Designing a minibinder against a YdhG-like protein from Gordonia amarae

A tryptophan on a loop is the most distinctive residue of this site, which also offers tyrosines on strands and several positively charged side chains. The target is a YdhG-like domain-containing protein from Gordonia amarae, possibly a single domain of it, and the binder is a helical miniprotein of 74 residues. All structures and binding effects here come from computation rather than measurement.

Target sequence: MGNRRTVADPEASVDDFLSTVGEQRRTESRALIATMNEITGEPAVMWGSAIIGFGVDDSGESAWPLLAFSPRKTKISLYITSDAGSLTPQLDAIGKYTIGKGCIYLNKLADVDSAALSELIARVYADKTTD

Starting binder: SEEERLMREANELFDRLLKEAIKAAGKLPKEERKKFVESIYNRKIKETPDEFVRETLEAQRFGFFYVVREALKQ

This is the structural model for those sequences.
């Protein structure tokens, strides 16, 4: 049985996962869950051992979440763009972030404007659901 | 800074591995691709001595698999 599969696990508990992260990351994760749930209308689901995802894109060979994030020790990974250049105005509005490969990084949620972050996430979600 | 240098190193490793993964996985039956891509990514992380680079590759794992999936979408 593979332990690092990137698949939705509806039986895995997001709350149990969050009990394993630090207090700051747990608080930040609950805020992101609330934001992404409001935008998508979808529940938070574990994808693999450390990814919290929302919605399902079934268009490929395997299911993939429409939005996702992962609380990490030193940063939060937001899996919300592979096209950072086209989102530059929206990214410029949020505050402090770093561009990674297939993700953006936030050192902490306090580094960003919550309304601007919500608008960025909503735009990403809209792009994924209209294409 | 040292973090900027290590981030560039991680991203260079990512990009080289991404090209390899797309080429090799594209030759496989679709049902075998995800497991193969997971195995080569895991090996790269295990082989990487620097903790910052390993952690960055780990954080980028989900995005890596997504990019490979999209590149091979028919």
């Amino acid at each position: 049985m593979g332990n690092r599969r990137t698949v939705a696990d509806p039986e895995a508990s997001v709350d149990d996962f969050l009990s394993t992260v630090g207090e700051q990351r747990r608080t930040e994760s609950r805020a992101l869950i609330a934001t992404m749930n409001e935008i998508t209308g979808e529940p938070a689901v574990m994808w693999g051992s450390a990814i919290i995802g929302f919605g399902v894109d079934d268009s490929g060979e395997s299911a993939w979440p429409l939005l996702a994030f992962s609380p990490r020790k030193t940063k939060i990974s937001l899996y919300i763009t592979s096209d950072a250049g086209s989102l530059t105005p929206q990214l410029d509005a949020i505050g402090k972030y770093t561009i990674g490969k297939g993700c953006i990084y936030l050192n902490k949620l306090a580094d960003v404007d919550s309304a601007a972050l919500s608008e960025l996430i909503a735009r990403v979600y809209a792009d994924k659901t209209t294409d | 800074s040292e973090e900027e240098r290590l981030m560039r190193e991680a991203n260079e490793l990512f990009d080289r591995l991404l090209k390899e993964a797309i080429k090799a996985a594209g030759k496989l039956p679709k049902e075998e691709r995800k497991k193969f891509v997971e195995s080569i990514y895991n090996r790269k992380i295990k082989e990487t001595p620097d903790e910052f680079v390993r952690e960055t590759l780990e954080a980028q794992r989900f995005g890596f698999f997504y990019v490979v999936r999209e590149a091979l979408k028919q």

In the starting model, the binder's third helix lies across the target's Trp64, Arg72, Tyr79 and Tyr105. Its first helix meets target Lys101, and its second reaches target Glu61. Each design mutates the reference, meaning the best binder so far, and is compared with it.

1. Problem: In the binder's third helix, Glu55 forms a salt bridge with target Arg72, while Thr56 grazes target Lys75 and Tyr105. What follows from p.Glu55Gln with p.Thr56Ile? Solution: The pair is predicted to weaken binding. The binder adopts a different pose, with Gln55 against target Thr6 and Ile51, and Ile56 just reaching Arg72. Losing the charge pair may contribute, but the mutations cannot be judged separately.

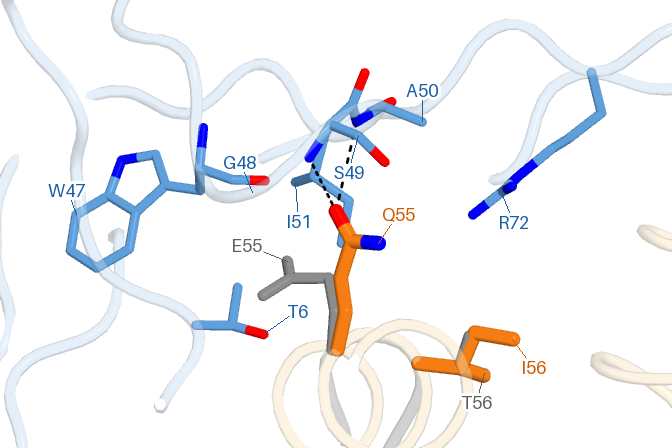
Mutations p.Glu55Gln and p.Thr56Ile near target Thr6, Ile51 and Arg72, with the old binder laid onto the new pose, old side chains gray, new ones orange and target residues blue. Dashes in these pictures mark polar contacts in a single prediction; the text goes by what most predictions agree on, which may be fewer bonds.

2. Problem: Binder Gly63, in the third helix, makes only glancing contact with target Tyr79, Lys101 and Gly102. What does p.Gly63Val do? Solution: It is predicted to stabilize the complex greatly, and this design becomes the reference. Val63 packs against Lys101 and Gly102, probably filling space that glycine leaves empty. The pose shifts, bringing binder Glu51 and Phe52 against target Lys73 and Thr74, respectively, and letting binder Glu3 hydrogen-bond to target Asn107. Binder Glu55 gives up its salt bridge with Arg72, and binder Phe62 leaves target Thr6 and Pro65.

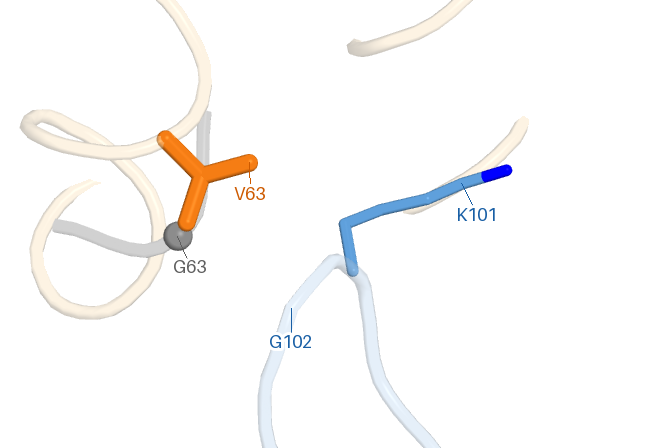
Mutation p.Gly63Val beside target Lys101 and Gly102.

3. Problem: Binder Tyr66, further along the third helix, has no steady target contact in the new reference. How does p.Tyr66Pro fare? Solution: The predicted effect is negative. Pro66 finds no lasting partner either, and the binder sits differently. Proline lacks the backbone hydrogen that a helix needs, so it may distort the main binding helix.

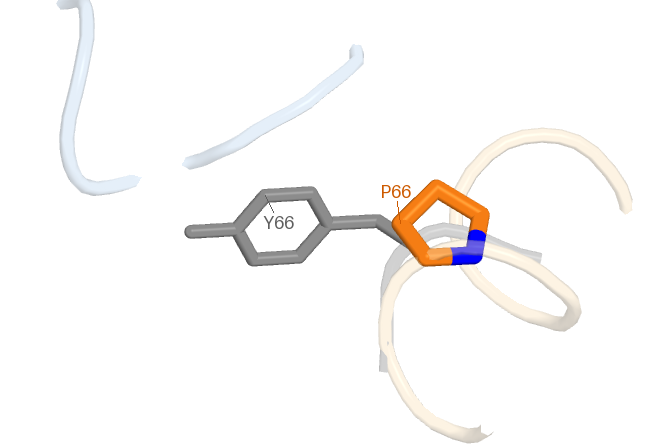
Mutation p.Tyr66Pro, with the old binder laid onto the new pose and no target residue near enough to draw.

4. Problem: Binder Ala59, in the third helix, rests against target Arg72 and Tyr105, and its backbone hydrogen-bonds to target Tyr79. What comes of p.Ala59Asp? Solution: This mutation is expected to hurt. Asp59 does gain a salt bridge with Arg72 and hydrogen bonds to target Ser77 and Tyr79. However, binder Glu55 loses a salt bridge with target Lys75, binder Gln60 no longer packs against Tyr105, and binder Val63 leaves target Gly102. In this setting, the disturbance to the neighbors seems to outweigh the new bonds.

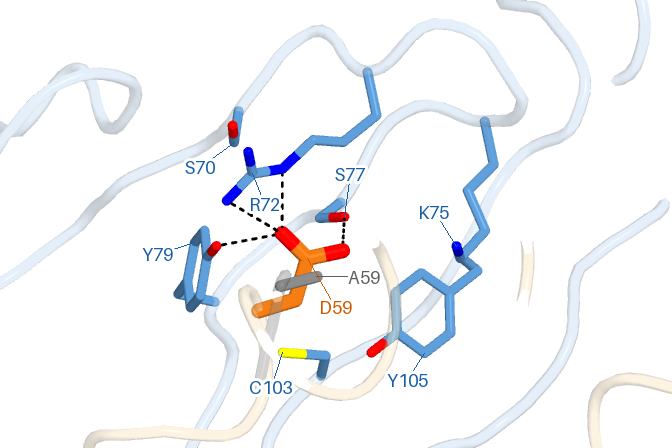
Mutation p.Ala59Asp among target Arg72, Ser77, Tyr79 and Tyr105.

5. Problem: Binder Gln60, in the third helix, lies against target Lys101 and Tyr105, hydrogen-bonding to the backbone of the former and to the latter. What is the effect of p.Gln60Met? Solution: It is predicted to destabilize the complex severely. The pose changes, and Met60 only brushes Tyr105. Methionine is similar in length to glutamine but has no amide, which suggests that the hydrogen bonds help hold the helix in place.

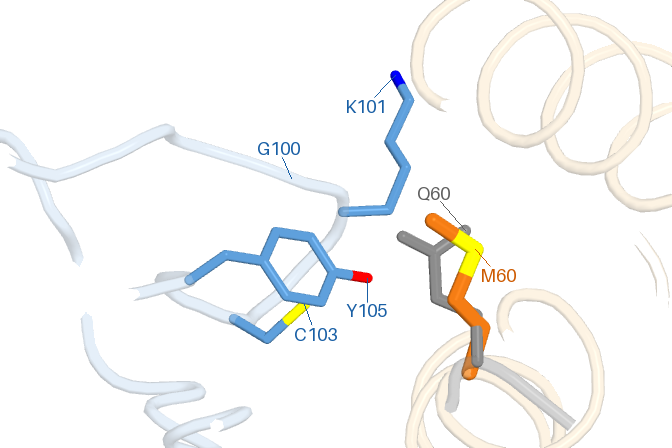
Mutation p.Gln60Met near target Gly100, Lys101 and Tyr105.

6. Problem: Binder Phe52, early in the third helix, packs against target Thr74 and Lys75, while binder Gln60 bonds to target Lys101 and Tyr105. What happens when p.Phe52Ser accompanies p.Gln60Met? Solution: Binding is predicted to weaken sharply, and no reliable pose emerges. Serine offers much less packing surface than phenylalanine, but the methionine mutation already has a large predicted cost alone, so the share of Ser52 is unclear.

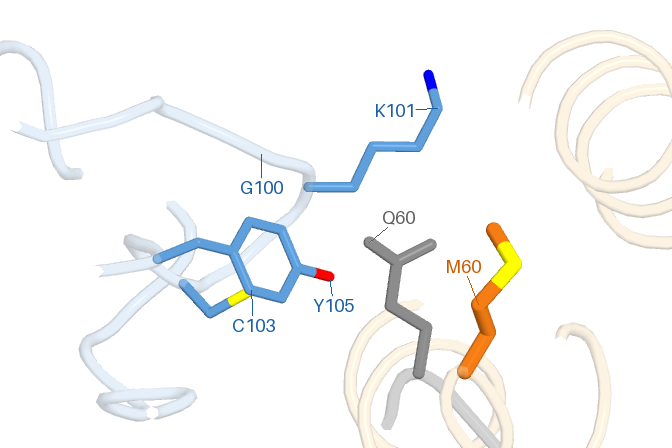
Mutation p.Gln60Met from this pair, near target Lys101 and Tyr105.

7. Problem: In the binder's third helix, Thr56 hydrogen-bonds to target Lys75 and leans on target Tyr105, and Glu58 only skims target Arg72. How do p.Thr56Tyr and p.Glu58Asp fare together? Solution: Their predicted effect is negative. Tyr56 packs against Lys75 and Tyr105 without the hydrogen bond, and Asp58 forms salt bridges with target Arg4 and Arg72. The pose shifts, parting binder Glu51 from target Lys73 and binder Glu3 from target Asn107. Those losses may outweigh the gains, though neither mutation can be singled out.

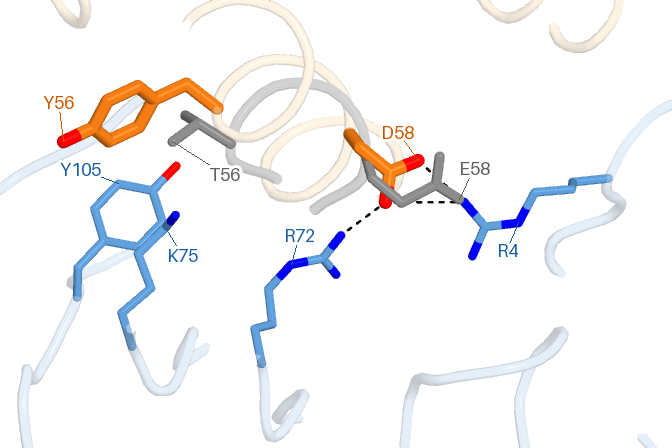
Mutations p.Thr56Tyr and p.Glu58Asp with target Arg4, Arg72, Lys75 and Tyr105.

8. Problem: Binder Gln60 uses its amide to bond with target Tyr105 and the backbone of target Lys101. What does p.Gln60Pro do? Solution: It is expected to hurt considerably. The binder takes another pose, in which Pro60 hardly reaches Lys101. As with methionine, the missing amide is a likely cause, and proline may also bend the helix.

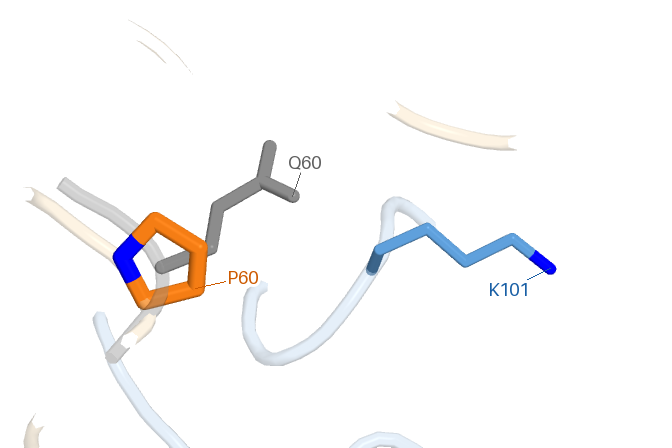
Mutation p.Gln60Pro near target Lys101, with the old binder laid onto the new pose.

9. Problem: Binder Phe62, in the third helix, sits against target Trp64. What changes with p.Phe62Met? Solution: Predicted binding stays about the same, and the reference is kept. Met62 also packs against Trp64, and binder Tyr66 now joins it. A flexible hydrophobic side chain apparently covers the tryptophan about as well as an aromatic ring.

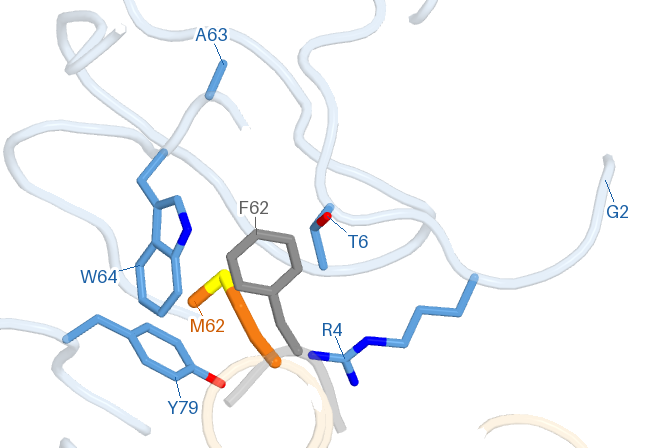
Mutation p.Phe62Met with target Thr6, Trp64 and Tyr79.

10. Problem: Binder Lys34, in the second helix, has no lasting target contact, whereas binder Glu51, in the third, packs against target Lys73 and forms a salt bridge with it. What follows from p.Lys34Arg with p.Glu51Ala? Solution: The pair is predicted to destabilize the complex markedly. In a different pose, Arg34 grazes target Glu61 and Ala51 has no steady partner. Removing the acid beside Lys73 is a plausible cause, but it is not tested alone.

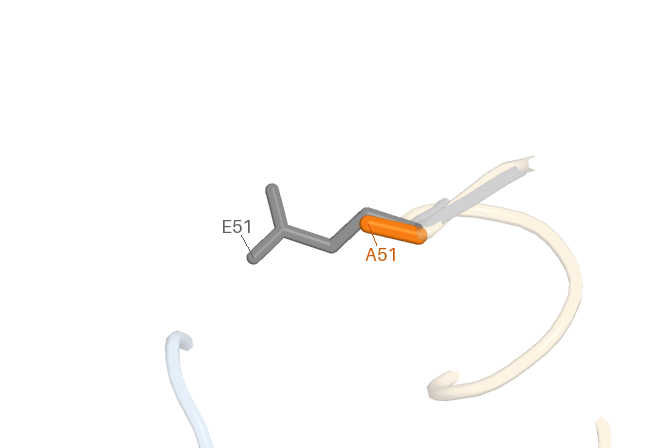
Mutation p.Glu51Ala, with the old binder laid onto the new pose and no target residue within drawing distance.

11. Problem: Binder Asn11, in the first helix, packs against target Lys101. What is the result of p.Asn11Trp? Solution: The predicted effect is strongly negative, and the binder cannot be placed with confidence. There are no dependable contacts to explain this, but tryptophan may be too bulky for the space beside the Lys101 loop.

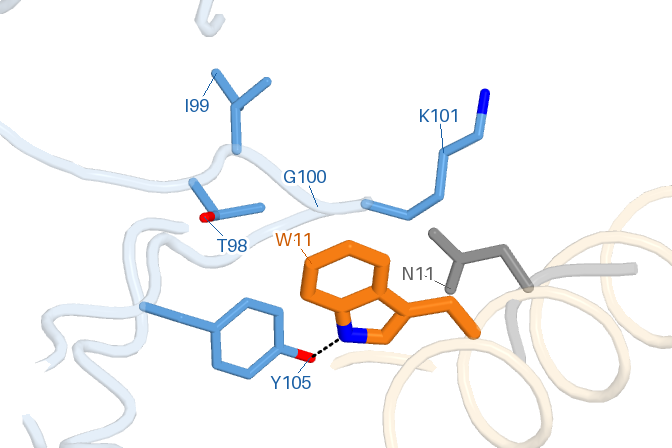
Mutation p.Asn11Trp near target Ile99, Gly100, Lys101 and Tyr105.

12. Problem: In the reference, binder Glu55 nestles against target Arg72, Lys73 and Thr74. It hydrogen-bonds to the backbone of Lys73 and Thr74 and to the Thr74 side chain, and forms a salt bridge with target Lys75. How does p.Glu55Phe fare? Solution: It is predicted to weaken binding drastically, leaving no trustworthy pose. A phenyl ring can replace neither the charge nor the hydrogen bonds, so it probably suits this polar loop poorly.

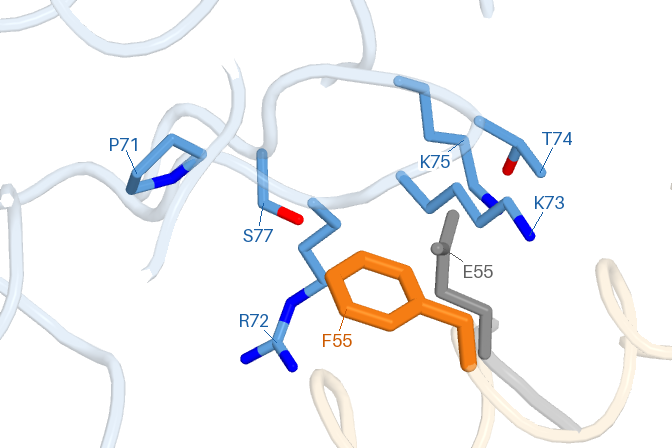
Mutation p.Glu55Phe beside target Arg72, Lys73, Thr74 and Lys75, with the variant laid onto the reference pose.

13. Problem: Binder Glu55 engages the target loop from Arg72 to Lys75 through both charge and hydrogen bonds. What does the polar substitution p.Glu55Asn do? Solution: It is expected to hurt badly, and the pose again becomes uncertain. Asparagine can form hydrogen bonds but is shorter and neutral, so the loop seems to need glutamate's reach, its charge, or both.

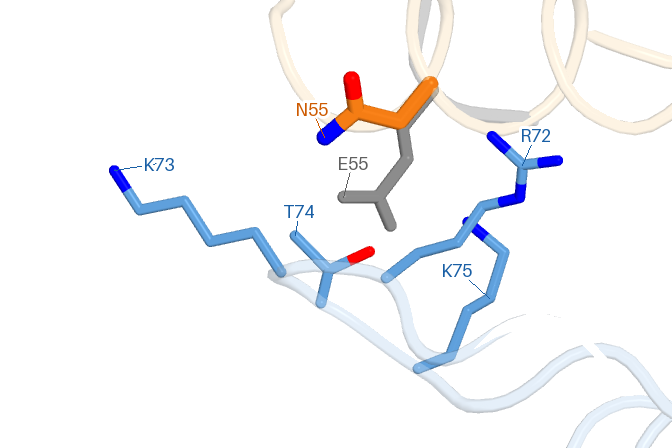
Mutation p.Glu55Asn by the target loop from Arg72 to Lys75, with the variant laid onto the reference pose.

14. Problem: Binder Asn11 rests on target Lys101, and binder Thr56 contacts target Lys75 and Tyr105. What comes of p.Asn11Arg with p.Thr56Gln? Solution: A large destabilization of the complex is predicted, with no dependable pose. Both side chains grow, and arginine would bring positive charge close to Lys101. Crowding at position 11 would fit the tryptophan result, but either mutation could be responsible.

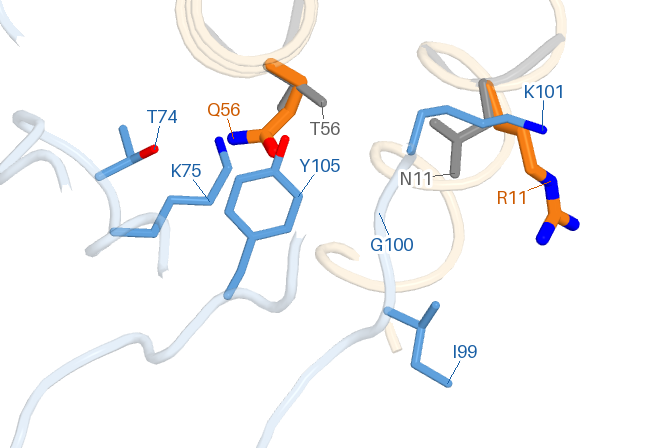
Mutations p.Asn11Arg and p.Thr56Gln near target Lys75, Lys101 and Tyr105, with the variant laid onto the reference pose.

15. Problem: Binder Glu38, in the second helix, makes no steady target contact, while binder Glu55 bonds to target Lys73, Thr74 and Lys75. What is the effect of p.Glu38Tyr with p.Glu55Tyr? Solution: The pair is predicted to weaken binding greatly, and the model settles on no clear pose. The phenylalanine and asparagine results suggest that losing Glu55 could be enough, which leaves the effect of Tyr38 unknown.

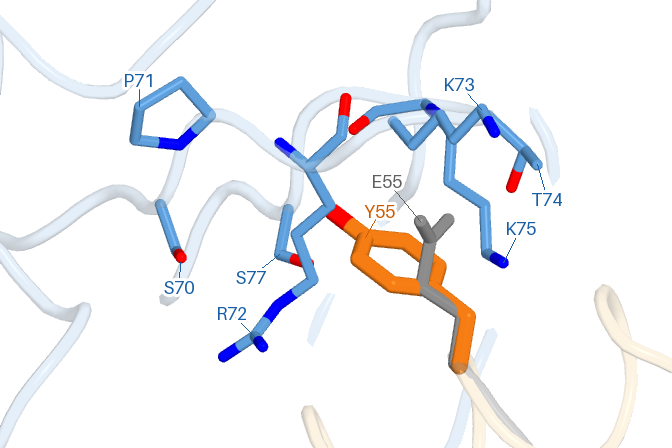
Mutation p.Glu55Tyr near target Arg72, Lys73, Thr74 and Lys75, with the variant laid onto the reference pose.

16. Problem: Binder Lys30, in the second helix, has no steady partner in the reference, and binder Ala59 touches target Arg72, Tyr79 and Tyr105. What happens with p.Lys30Phe and p.Ala59Asp together? Solution: They are predicted to strengthen binding greatly, and this design becomes the reference. Phe30 packs against target Glu61 and Ser62, while Asp59 pairs with Arg72 and hydrogen-bonds to target Ser77 and Tyr79. As the pose shifts, binder Arg33 and Glu58 gain salt bridges with Glu61 and Arg72, respectively, although binder Glu55 loses its bridge to target Lys75. Since Asp59 alone is expected to hurt, Phe30 makes the difference, perhaps by supporting a pose that suits the aspartate. Phe30 is not tested alone, so whether it needs Asp59 remains open.

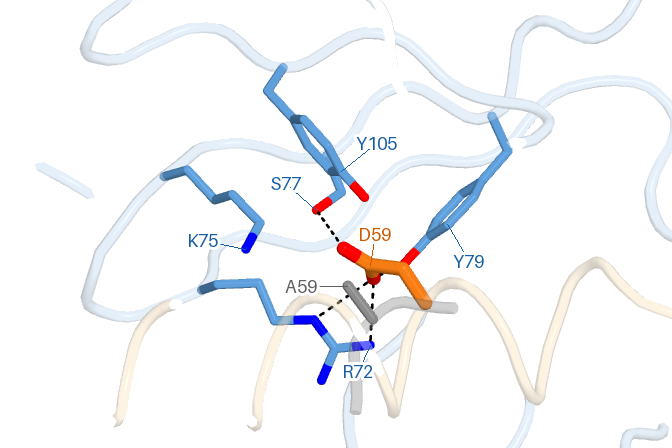
Mutation p.Ala59Asp from this pair, with target Arg72, Ser77, Tyr79 and Tyr105.

17. Problem: Binder Asp15, in the first helix, forms a salt bridge with target Lys101. What does p.Asp15Ser do? Solution: The predicted effect is essentially neutral, and the reference stands. Ser15 makes only faint contact with Lys101. The salt bridge apparently adds little, perhaps because water competes for the charges.

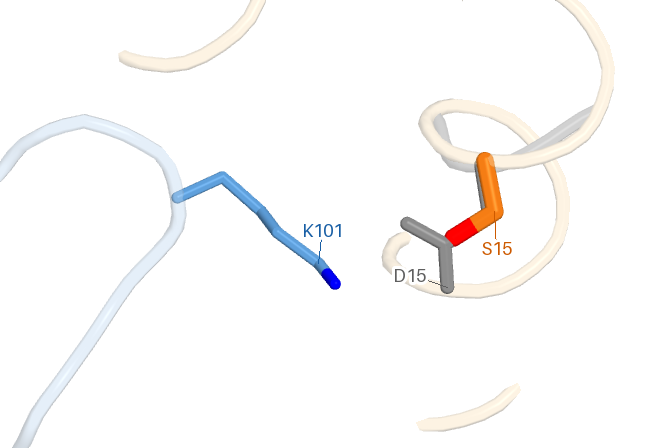
Mutation p.Asp15Ser beside target Lys101.

18. Problem: Binder Arg33, in the second helix, pairs with target Glu61, and binder Glu55 still hydrogen-bonds to target Lys73 and Thr74. How do p.Arg33Tyr and p.Glu55Lys fare? Solution: Together they are expected to hurt. Tyr33 has no steady contact, and Lys55 lies against target Arg72, putting like charges close together. Binder Glu51 also loses its salt bridge with Lys73. Repulsion and lost bonds probably both contribute, but the cost cannot be divided between the mutations.

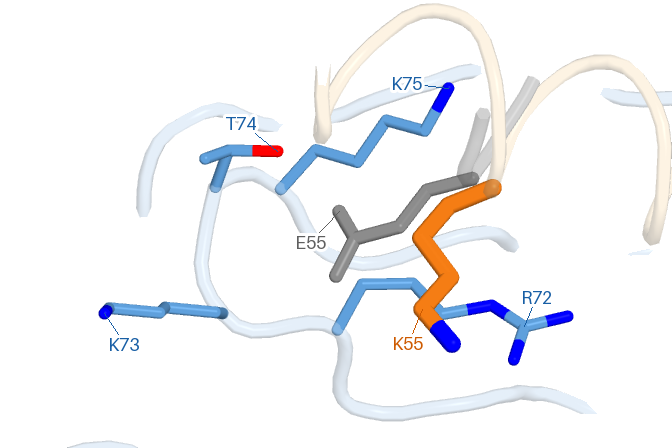
Mutation p.Glu55Lys with target Arg72, Lys73, Thr74 and Lys75.

19. Problem: Binder Glu31, in the second helix, forms a salt bridge with target Arg5, while binder Glu55 lies against target Arg72, Lys73 and Thr74. What follows from p.Glu31Gln with p.Glu55Leu? Solution: The predicted effect is strongly negative. Neither new side chain keeps a steady contact, and the shifted pose also separates binder Arg33 from target Glu61 and binder Phe30 from target Ser62. Leucine's inability to bond with the loop fits the other results at position 55, though Gln31 may add to the loss.

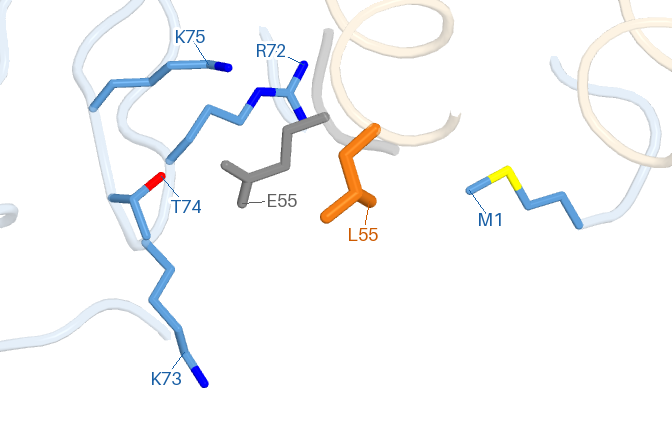
Mutation p.Glu55Leu near target Arg72, Lys73, Thr74 and Lys75.

The best binder overall is design 16, which carries p.Lys30Phe, p.Ala59Asp and p.Gly63Val. It is predicted to bind far more strongly than the starting design, and its interface is modelled with confidence.

Final binder: SEEERLMREANELFDRLLKEAIKAAGKLPFEERKKFVESIYNRKIKETPDEFVRETLEDQRFVFFYVVREALKQ

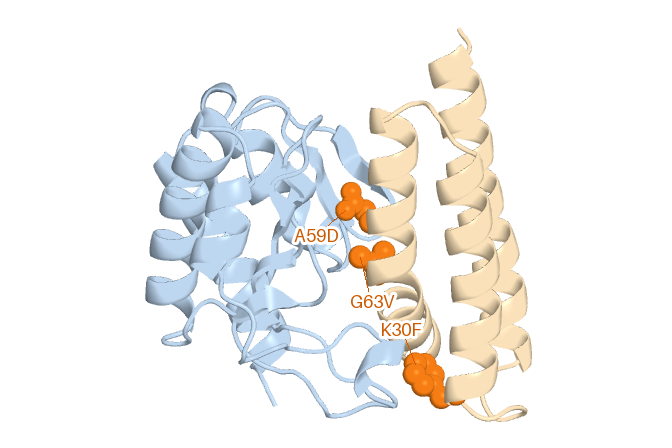
The whole final complex, with the target pale blue, the binder pale orange and the side chains that differ from the start as orange spheres.

Against this target, the predictions favor a third helix that presents acids to the basic loop from Arg72 to Lys75. Binder Glu55 is the clearest case, since every design that replaces it fares worse, and Glu51 and Glu58 add salt bridges on either side. Binder Asp59 suits target Arg72, Ser77 and Tyr79, but is favored only alongside Phe30, which covers target Glu61 and Ser62.

Further along, the predictions favor the binder's glutamine at 60 beside target Lys101, valine rather than glycine at 63, and a hydrophobic side chain at 62 against target Trp64, where phenylalanine and methionine perform alike before Phe30 and Asp59 are added. The charge at binder position 15 appears dispensable. They disfavor proline in the third helix, a bulky side chain at binder position 11, and new contacts gained at the expense of the established hydrogen bonds and salt bridges along the basic loop.